The starting design is a 68-residue minibinder modelled against a bacterial serine aminopeptidase of the S33 family, or possibly one domain of it.

Target sequence: MKAYVDYAAAAGYRHIILAGHSLGVNKVIYYLAKTQDPRVQKFILLSPANIAHLISVVTPEQKAIIADYLAHGRGQELLPFELLGWLPCVADTADQWLHSLILDNVHLEDDKDFSQIEQISHTGALLIGTFDRFTYGDPSQFLRTINRHFPKHQQNELIFIENTGHTYQRKEQEVADRLLALIQHWRA

Starting binder sequence: VIDLSDVPILLEPDDPDDDDVAIFIEVVKDENGNQKLRASELTKDGKLKNAVDLPEYLAERARRAARR

Structure prediction before any mutation:
């Protein structure tokens, strides 16, 4: 992430917006919490990922298979099942998913760890589809809960894209139009 | 009219297998002078590749997610 911000700054761009989609959101939050990069003017968080609940579908049997692969030096071998129900991966990759604690930085519940978000004084926008299943709850509640933990939450824009999911299926033009409108508003 | 070509969005995609590419989104003008968003792949060495309009980028990502 820093390398790409460095590139844009070196190229002379002075109004850099940093955005993420799904797991990219969690990476943007981590970057801004760690660096407070003053070159970033705004963030855009598209479909934040609820990592803790995403990995909760991994069964104890699947975890035991992963552990067995690692114990026998088979970390680079493809697992006999799809992680999360859809991700074919080697055992080493599956182990990294299960232990990715530094990206578990957004939650449905206010009493969970929002310490990374609490370090971010940047403002911006948060977007979500109203049928997004990767919130593992109500998408509106998820986005509002996340926003409440930003120090400057009252300056953030919350944008709900009606009747679409995590990838904004069938609403791609609406998302593009809303992002263009944000840029126009922020530069006005 | 405000020139928005100096307001890049650097997008971190939802791609667990590709840490070497960010998405560079910029405001451009279509053939009628209307503003729109264009997405390109930005490599670590500063090269932009595979430019498409932002809605087409999003639709391609949705198709990849459906196949996985």
């Amino acid at each position: 992430m820093k390398a790409y911000v460095d590139y844009a700054a070196a190229a002379g761009y002075r109004h850099i917006i940093l955005a993420g989609h799904s797991l990219g959101v969690n990476k943007v939050i981590y970057y801004l919490a760690k660096t407070q990069d003053p070159r970033v003017q705004k963030f855009i968080l598209l479909s934040p990922a609820n990592i803790a609940h995403l990995i909760s579908v991994v069964t104890p049997e699947q975890k035991a298979i992963i552990a067995d692969y690692l114990a026998h030096g088979r970390g680079q071998e493809l697992l006999p099942f799809e992680l999360l129900g859809w991700l074919p991966c080697v055992a080493d990759t599956a182990d990294q998913w299960l232990h990715s604690l530094i990206l578990d930085n957004v939650h449905l519940e206010d009493d969970k760890d929002f310490s990374q978000i609490e370090q971010i004084s940047h403002t911006g926008a948060l977007l979500i589809g109203t049928f997004d299943r990767f919130t593992y709850g109500d998408p509106s509640q998820f986005l509002r809960t996340i926003n409440r933990h930003f120090p400057k939450h009252q300056q953030n824009e919350l944008i709900f894209i009606e009747n679409t999911g995590h990838t904004y299926q069938r609403k791609e033009q609406e998302v593009a139009d809303r992002l263009l409108a944000l840029i126009q508003h922020w530069r006005a | 009219v405000i020139d928005l070509s100096d307001v890049p969005i650097l997008l971190e995609p939802d791609d667990p297998d590709d840490d070497d590419v960010a998405i560079f989104i910029e405001v451009v003008k279509d053939e009628n002078g209307n503003q729109k968003l264009r997405a390109s792949e930005l490599t670590k060495d500063g090269k932009l590749k595979n430019a498409v309009d932002l809605p087409e980028y999003l639709a391609e990502r949705a198709r990849r997610a459906a196949r996985r």

The binder's first strand pairs with a target strand, making backbone hydrogen bonds to the target's I17, A19 and H21. Its other strands and its helix lie against the target helices carrying Y4 and E172 to R187. All structures and outcomes here come from computational prediction, and real binding may differ.

Begin with binder E12, in the first strand, which touches the target's M1 and G24 and forms a salt bridge with K27. Would E12I be an upgrade for binding?

Result: No, the prediction is more of a wash. Isoleucine keeps the backbone bonds and adds contact with target V28, which may offset the lost salt bridge. The starting design remains the running best.

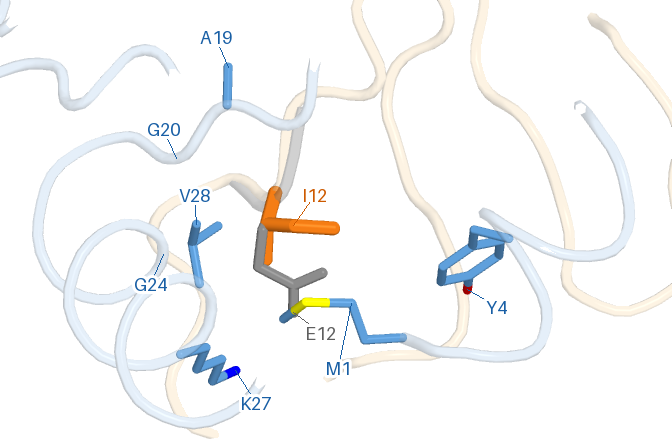
E12I near target G24, K27 and V28, with the old side chain gray, the new one orange and target residues blue. Only one of the repeated predictions is pictured each time, with dashes for its possible hydrogen bonds; the discussion ignores those that don't recur across predictions.

Binder L37, in the third strand, rests against the target's L179 and L180. Would L37G give a stronger or weaker binder?

Result: Much weaker, by prediction. Glycine makes no lasting contact, and binder Q35 also loses its packing against target L180. Removing the side chain probably uncovers a hydrophobic patch and may loosen the strand.

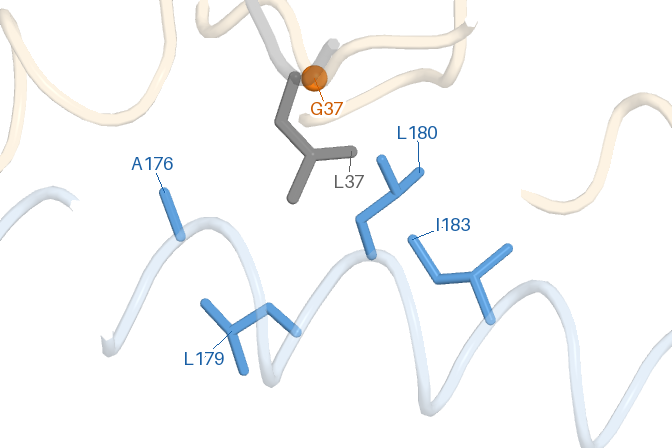
L37G beside target L179 and L180.

Binder P16, in a loop, only grazes the target's W97. Does P16E gain or lose affinity compared with the running best?

Result: Neither; predicted affinity is conserved. Glutamate merely brushes target L23, so one marginal contact seems to replace another.

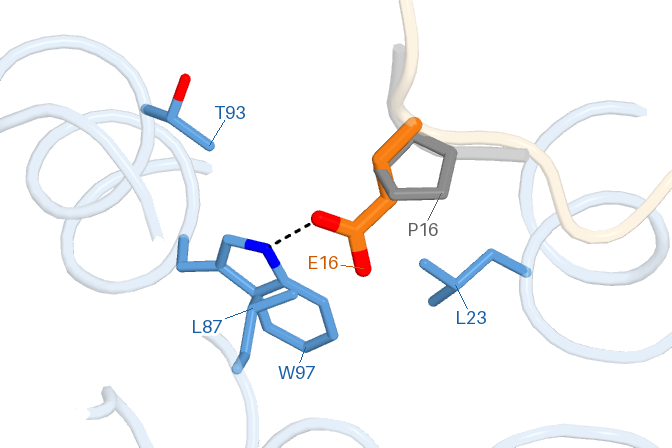
P16E with target L23 and W97.

Binder L11, in the first strand, lies against the target's A19 and G20. Does L11Q gain or lose affinity?

Result: It loses a great deal of predicted affinity. Glutamine finds no stable contact and the binder shifts. Binder R61 reaches target H21, but V7 loses target I183 and R187, and I9 loses target I17. A polar amide probably suits this nonpolar spot poorly.

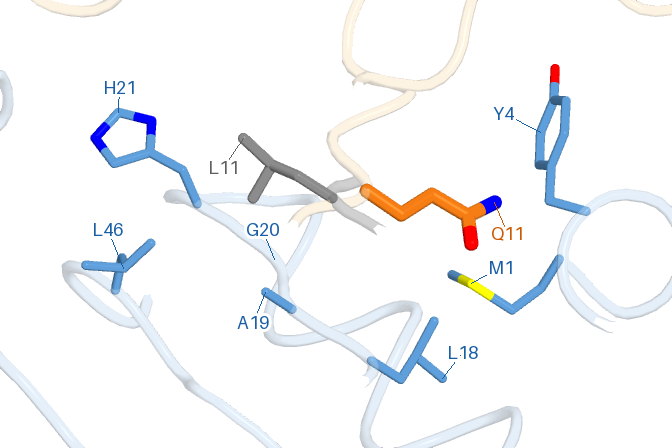
L11Q beside target A19 and G20.

The binder's last residue, R68, lightly touches the target's W86 and L87. Does R68F affect binding?

Result: It doesn't appear to in the model. Phenylalanine settles against target W86 and P88, but packing at a potentially mobile chain end may be worth little.

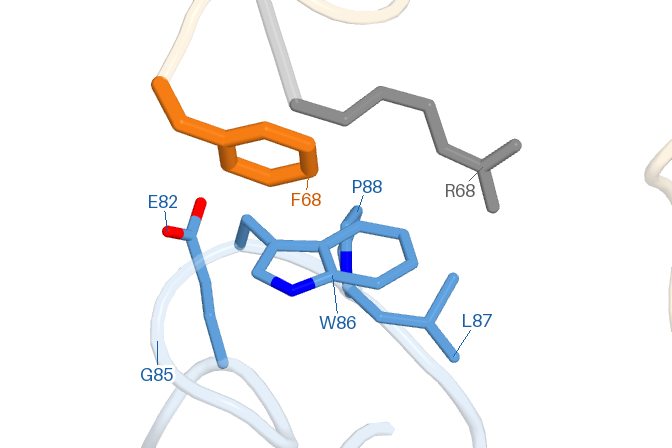
R68F near target W86, L87 and P88, with the old binder laid onto the new pose.

Binder P8, in the first strand, touches the target's Y13 and I16 and bonds through its backbone to I17. Is it true that P8A would impair recognition?

Result: Not true; recognition is predicted to improve, and this design becomes the running best. Alanine gives up the I16 contact but adds a backbone bond to target H15. Binder D6 gains backbone bonds to target R14 and H15, though a few nearby packing contacts go. Proline lacks a backbone NH, so replacing it probably lets the strand pairing extend.

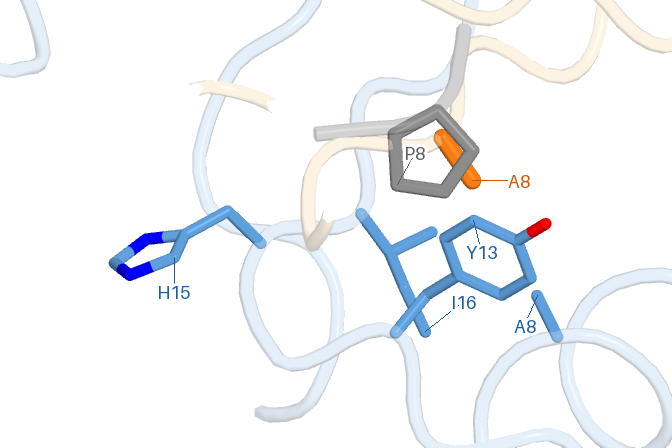
P8A with target Y13, H15 and I16.

Next door, binder V7 now touches the target's H15, I183 and R187. Suppose we swap in V7Q: is that an upgrade?

Result: Yes, a predicted upgrade, and the running best now carries P8A and V7Q. Glutamine hydrogen-bonds to target R187 and the backbone of H15, while packing against H15, I17 and I183. Its length and amide seem to suit a spot where nonpolar surface borders polar partners.

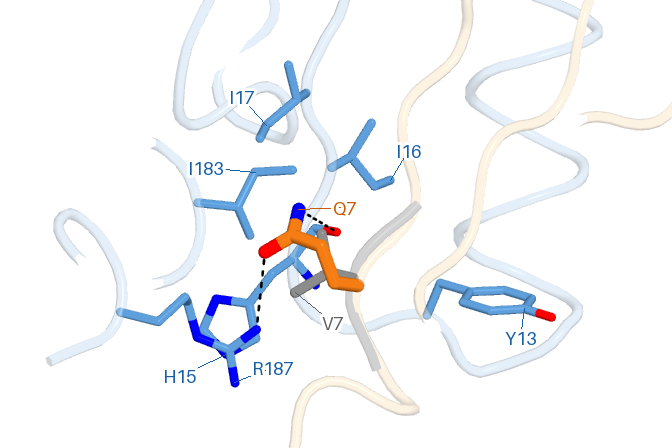
V7Q among target H15, I17, I183 and R187.

Binder A22, in the second strand, touches the target's Y4. Would you call the A22L design stronger or weaker?

Result: Neither; predicted binding is comparable. Leucine adds target M1, and binder L10 and E12 gain packing. However, E12 loses its salt bridge and binder V21 its bond to target Y4, so the changes may cancel. The running best stands.

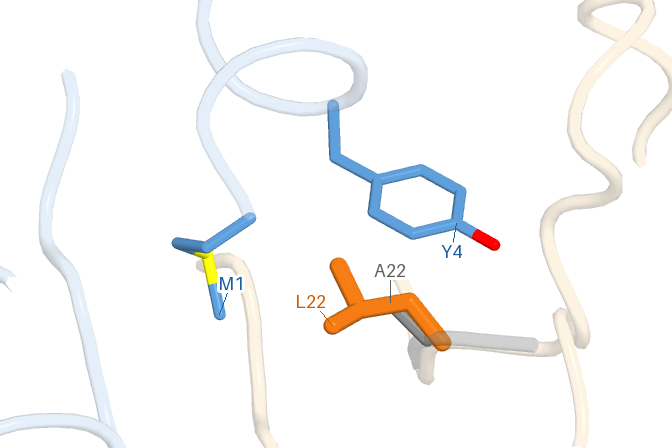
A22L beside target M1 and Y4.

Binder D3, in the opening loop, makes only faint contact with the target's R187. Does D3Q gain or lose affinity against the running best?

Result: Predicted affinity falls sharply. Glutamine lies against target Y13 instead, while binder I2 loses target R187 and A188, and L4 loses target I183. Aspartate's negative charge may help hold this loop near R187, although so faint a contact does not fully explain the drop.

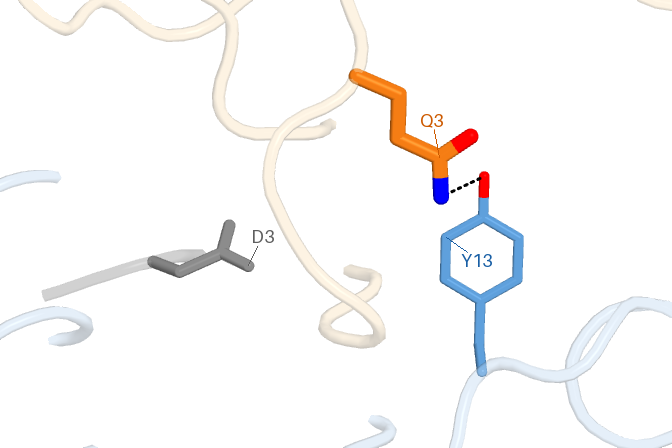
D3Q near target Y13, with the old binder laid onto the new pose.

In the running best, binder E12 still touches the target's M1 and G24 and pairs with K27. Does E12I gain or lose affinity in this setting?

Result: Neither; predicted affinity is essentially unchanged. Again isoleucine trades the salt bridge for target V28 and keeps the backbone bonds, suggesting that either chemistry serves.

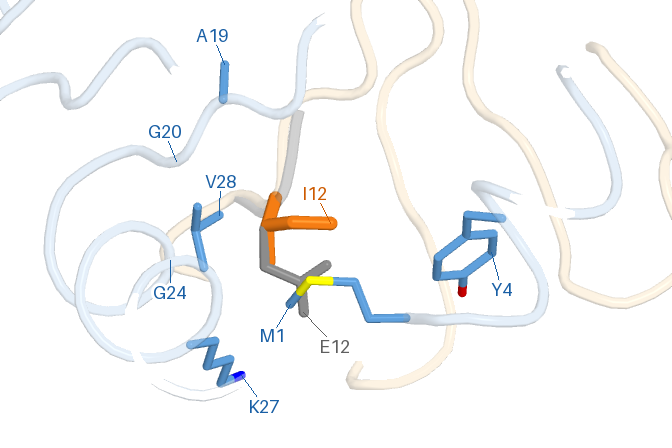
E12I near target M1, K27 and V28.

Binder D18, in a loop, has no lasting contact with the target. Does D18G affect binding?

Result: The prediction suggests not. Glycine makes no contact either. Binder D20 and V21 lose their backbone bonds to target Y4, which apparently contribute little.

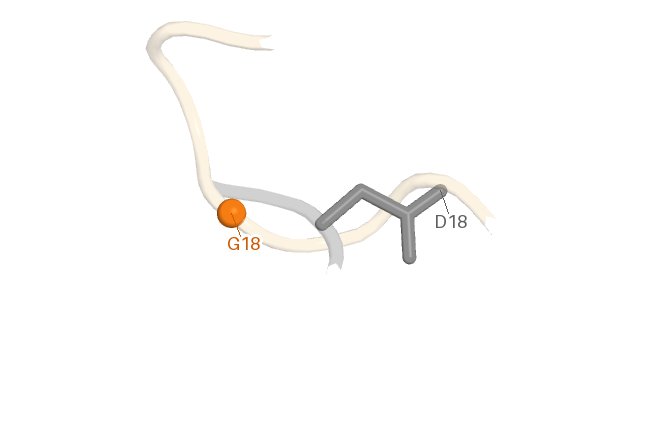
D18G, with no target residue close enough to be drawn.

Binder K44, in another loop, leans on the target's Y4. Is it true that K44A would impair recognition?

Result: Not true; predicted recognition stays steady. Alanine loses the contact, but other binder residues around target Y4 probably cover it well enough.

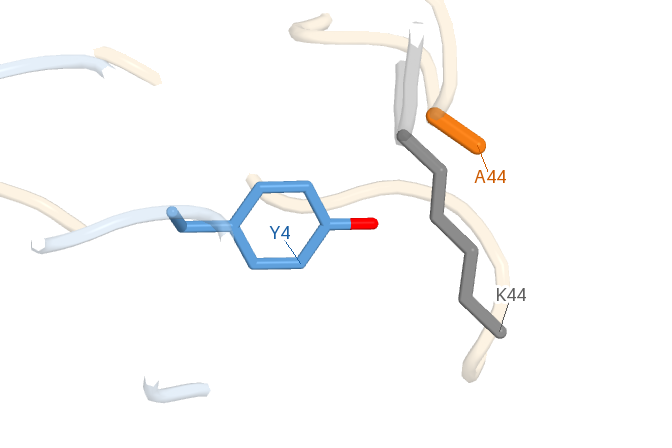
K44A beside target Y4.

In the running best, binder P16 rests on the target's W86. Would P16E be an upgrade here?

Result: No, the model makes it a wash. Glutamate lies against target L23 instead, apparently an even exchange.

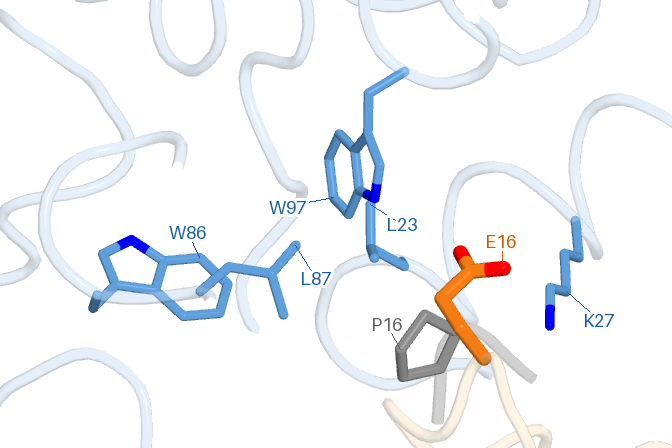
P16E with target L23 and W86.

Binder R61, in the helix, holds no steady contact with the target. Would R61M make a stronger or weaker binder?

Result: Neither; it is expected to bind comparably. Methionine reaches target H21 and T167, but these partly polar neighbours may offer a nonpolar side chain little reward.

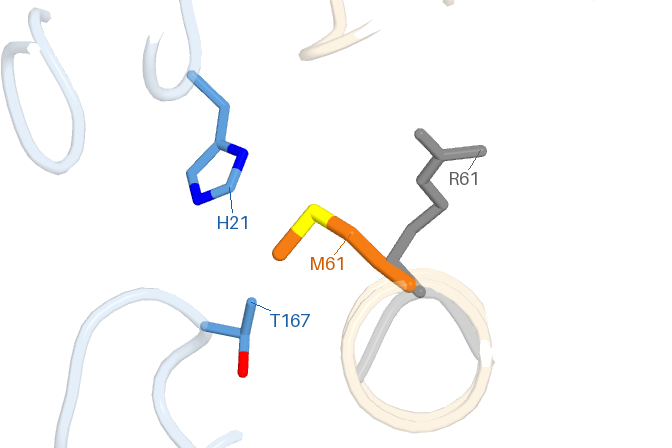
R61M beside target H21 and T167.

Binder G46, in the fourth strand, just brushes the target's Y7. Does G46M gain or lose affinity relative to the running best?

Result: Neither; computed affinity holds level. Methionine spreads over target A3, Y4 and Y7, and the contacts do not explain why this brings no benefit.

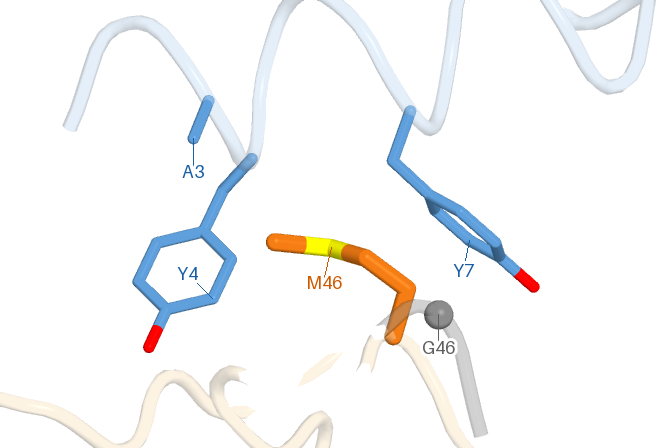
G46M with target A3, Y4 and Y7.

Return to binder P16 and its contact with the target's W86. Does P16A gain or lose affinity?

Result: Neither; modelled affinity is about the same. Alanine only skims target K27. With proline, glutamate and alanine faring alike, this position probably carries little of the interface.

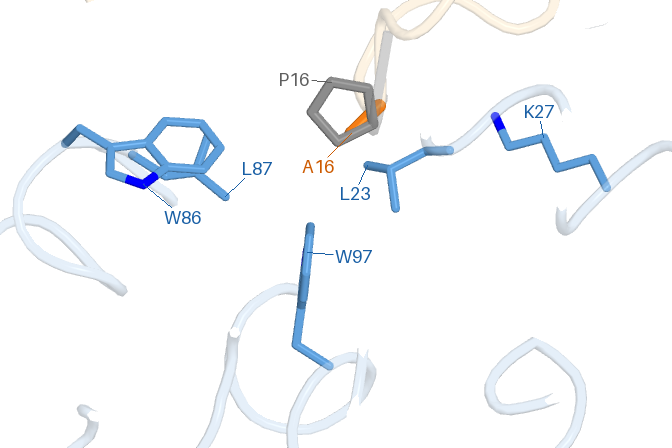
P16A with target K27 and W86.

Binder L48, in the fourth strand, is only just in touch with the target's Y7. Does L48Q affect binding?

Result: It doesn't appear to in the prediction. Glutamine's contact with Y7 is equally faint, suggesting a peripheral position. Elsewhere, binder E12 trades its salt bridge for target V28, and P16 moves from target W86 to L87.

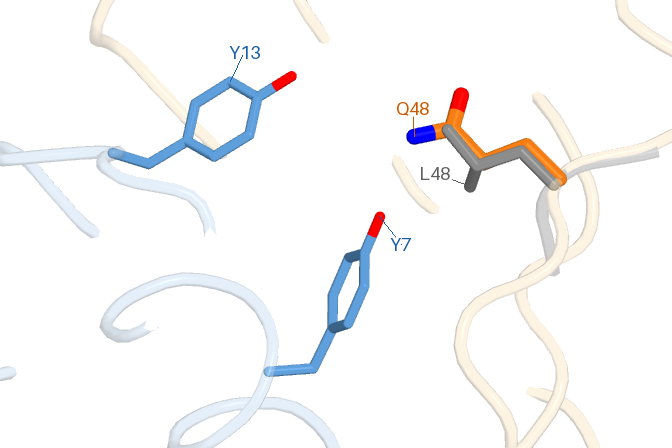
L48Q near target Y7 and Y13.

The best design overall carries just P8A and V7Q. It is predicted to bind far better than the start, with a confidently modelled interface.

Final binder sequence: VIDLSDQAILLEPDDPDDDDVAIFIEVVKDENGNQKLRASELTKDGKLKNAVDLPEYLAERARRAARR

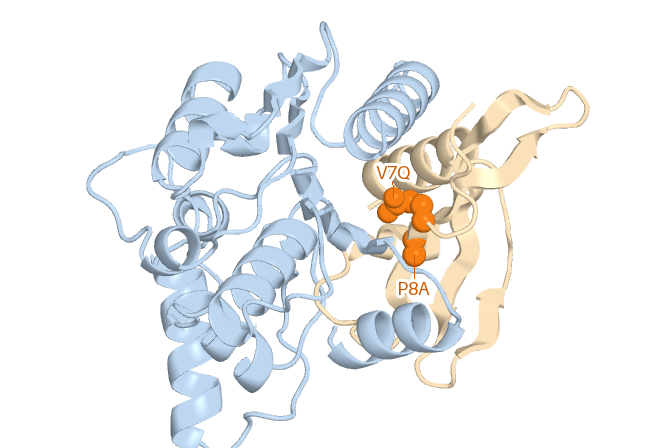
The whole final complex, with the target pale blue, the binder pale orange and the side chains that differ from the start as orange spheres.

What does this target want? The predictions favor a binder strand paired along the target's H15 to H21. Binder position 8 does better with a free backbone NH, as in alanine, than with proline. Position 7 favors glutamine, which can both pack and hydrogen-bond between target H15 and R187.

They also favor hydrophobic side chains at binder L11, over target A19 and G20, and at L37, over target L179 and L180, along with aspartate at position 3 near target R187. Avoid making position 11 polar, stripping the side chain from 37 or neutralizing 3, though each warning rests on a single substitution.

Binder positions 12, 16, 18, 44 and 48 tolerate the edits tried, and extra packing at 22, 46, 61 or 68 brings no predicted gain. Here the model rewards extending the strand pairing and satisfying the polar groups beside it more than adding nonpolar contact around the rim.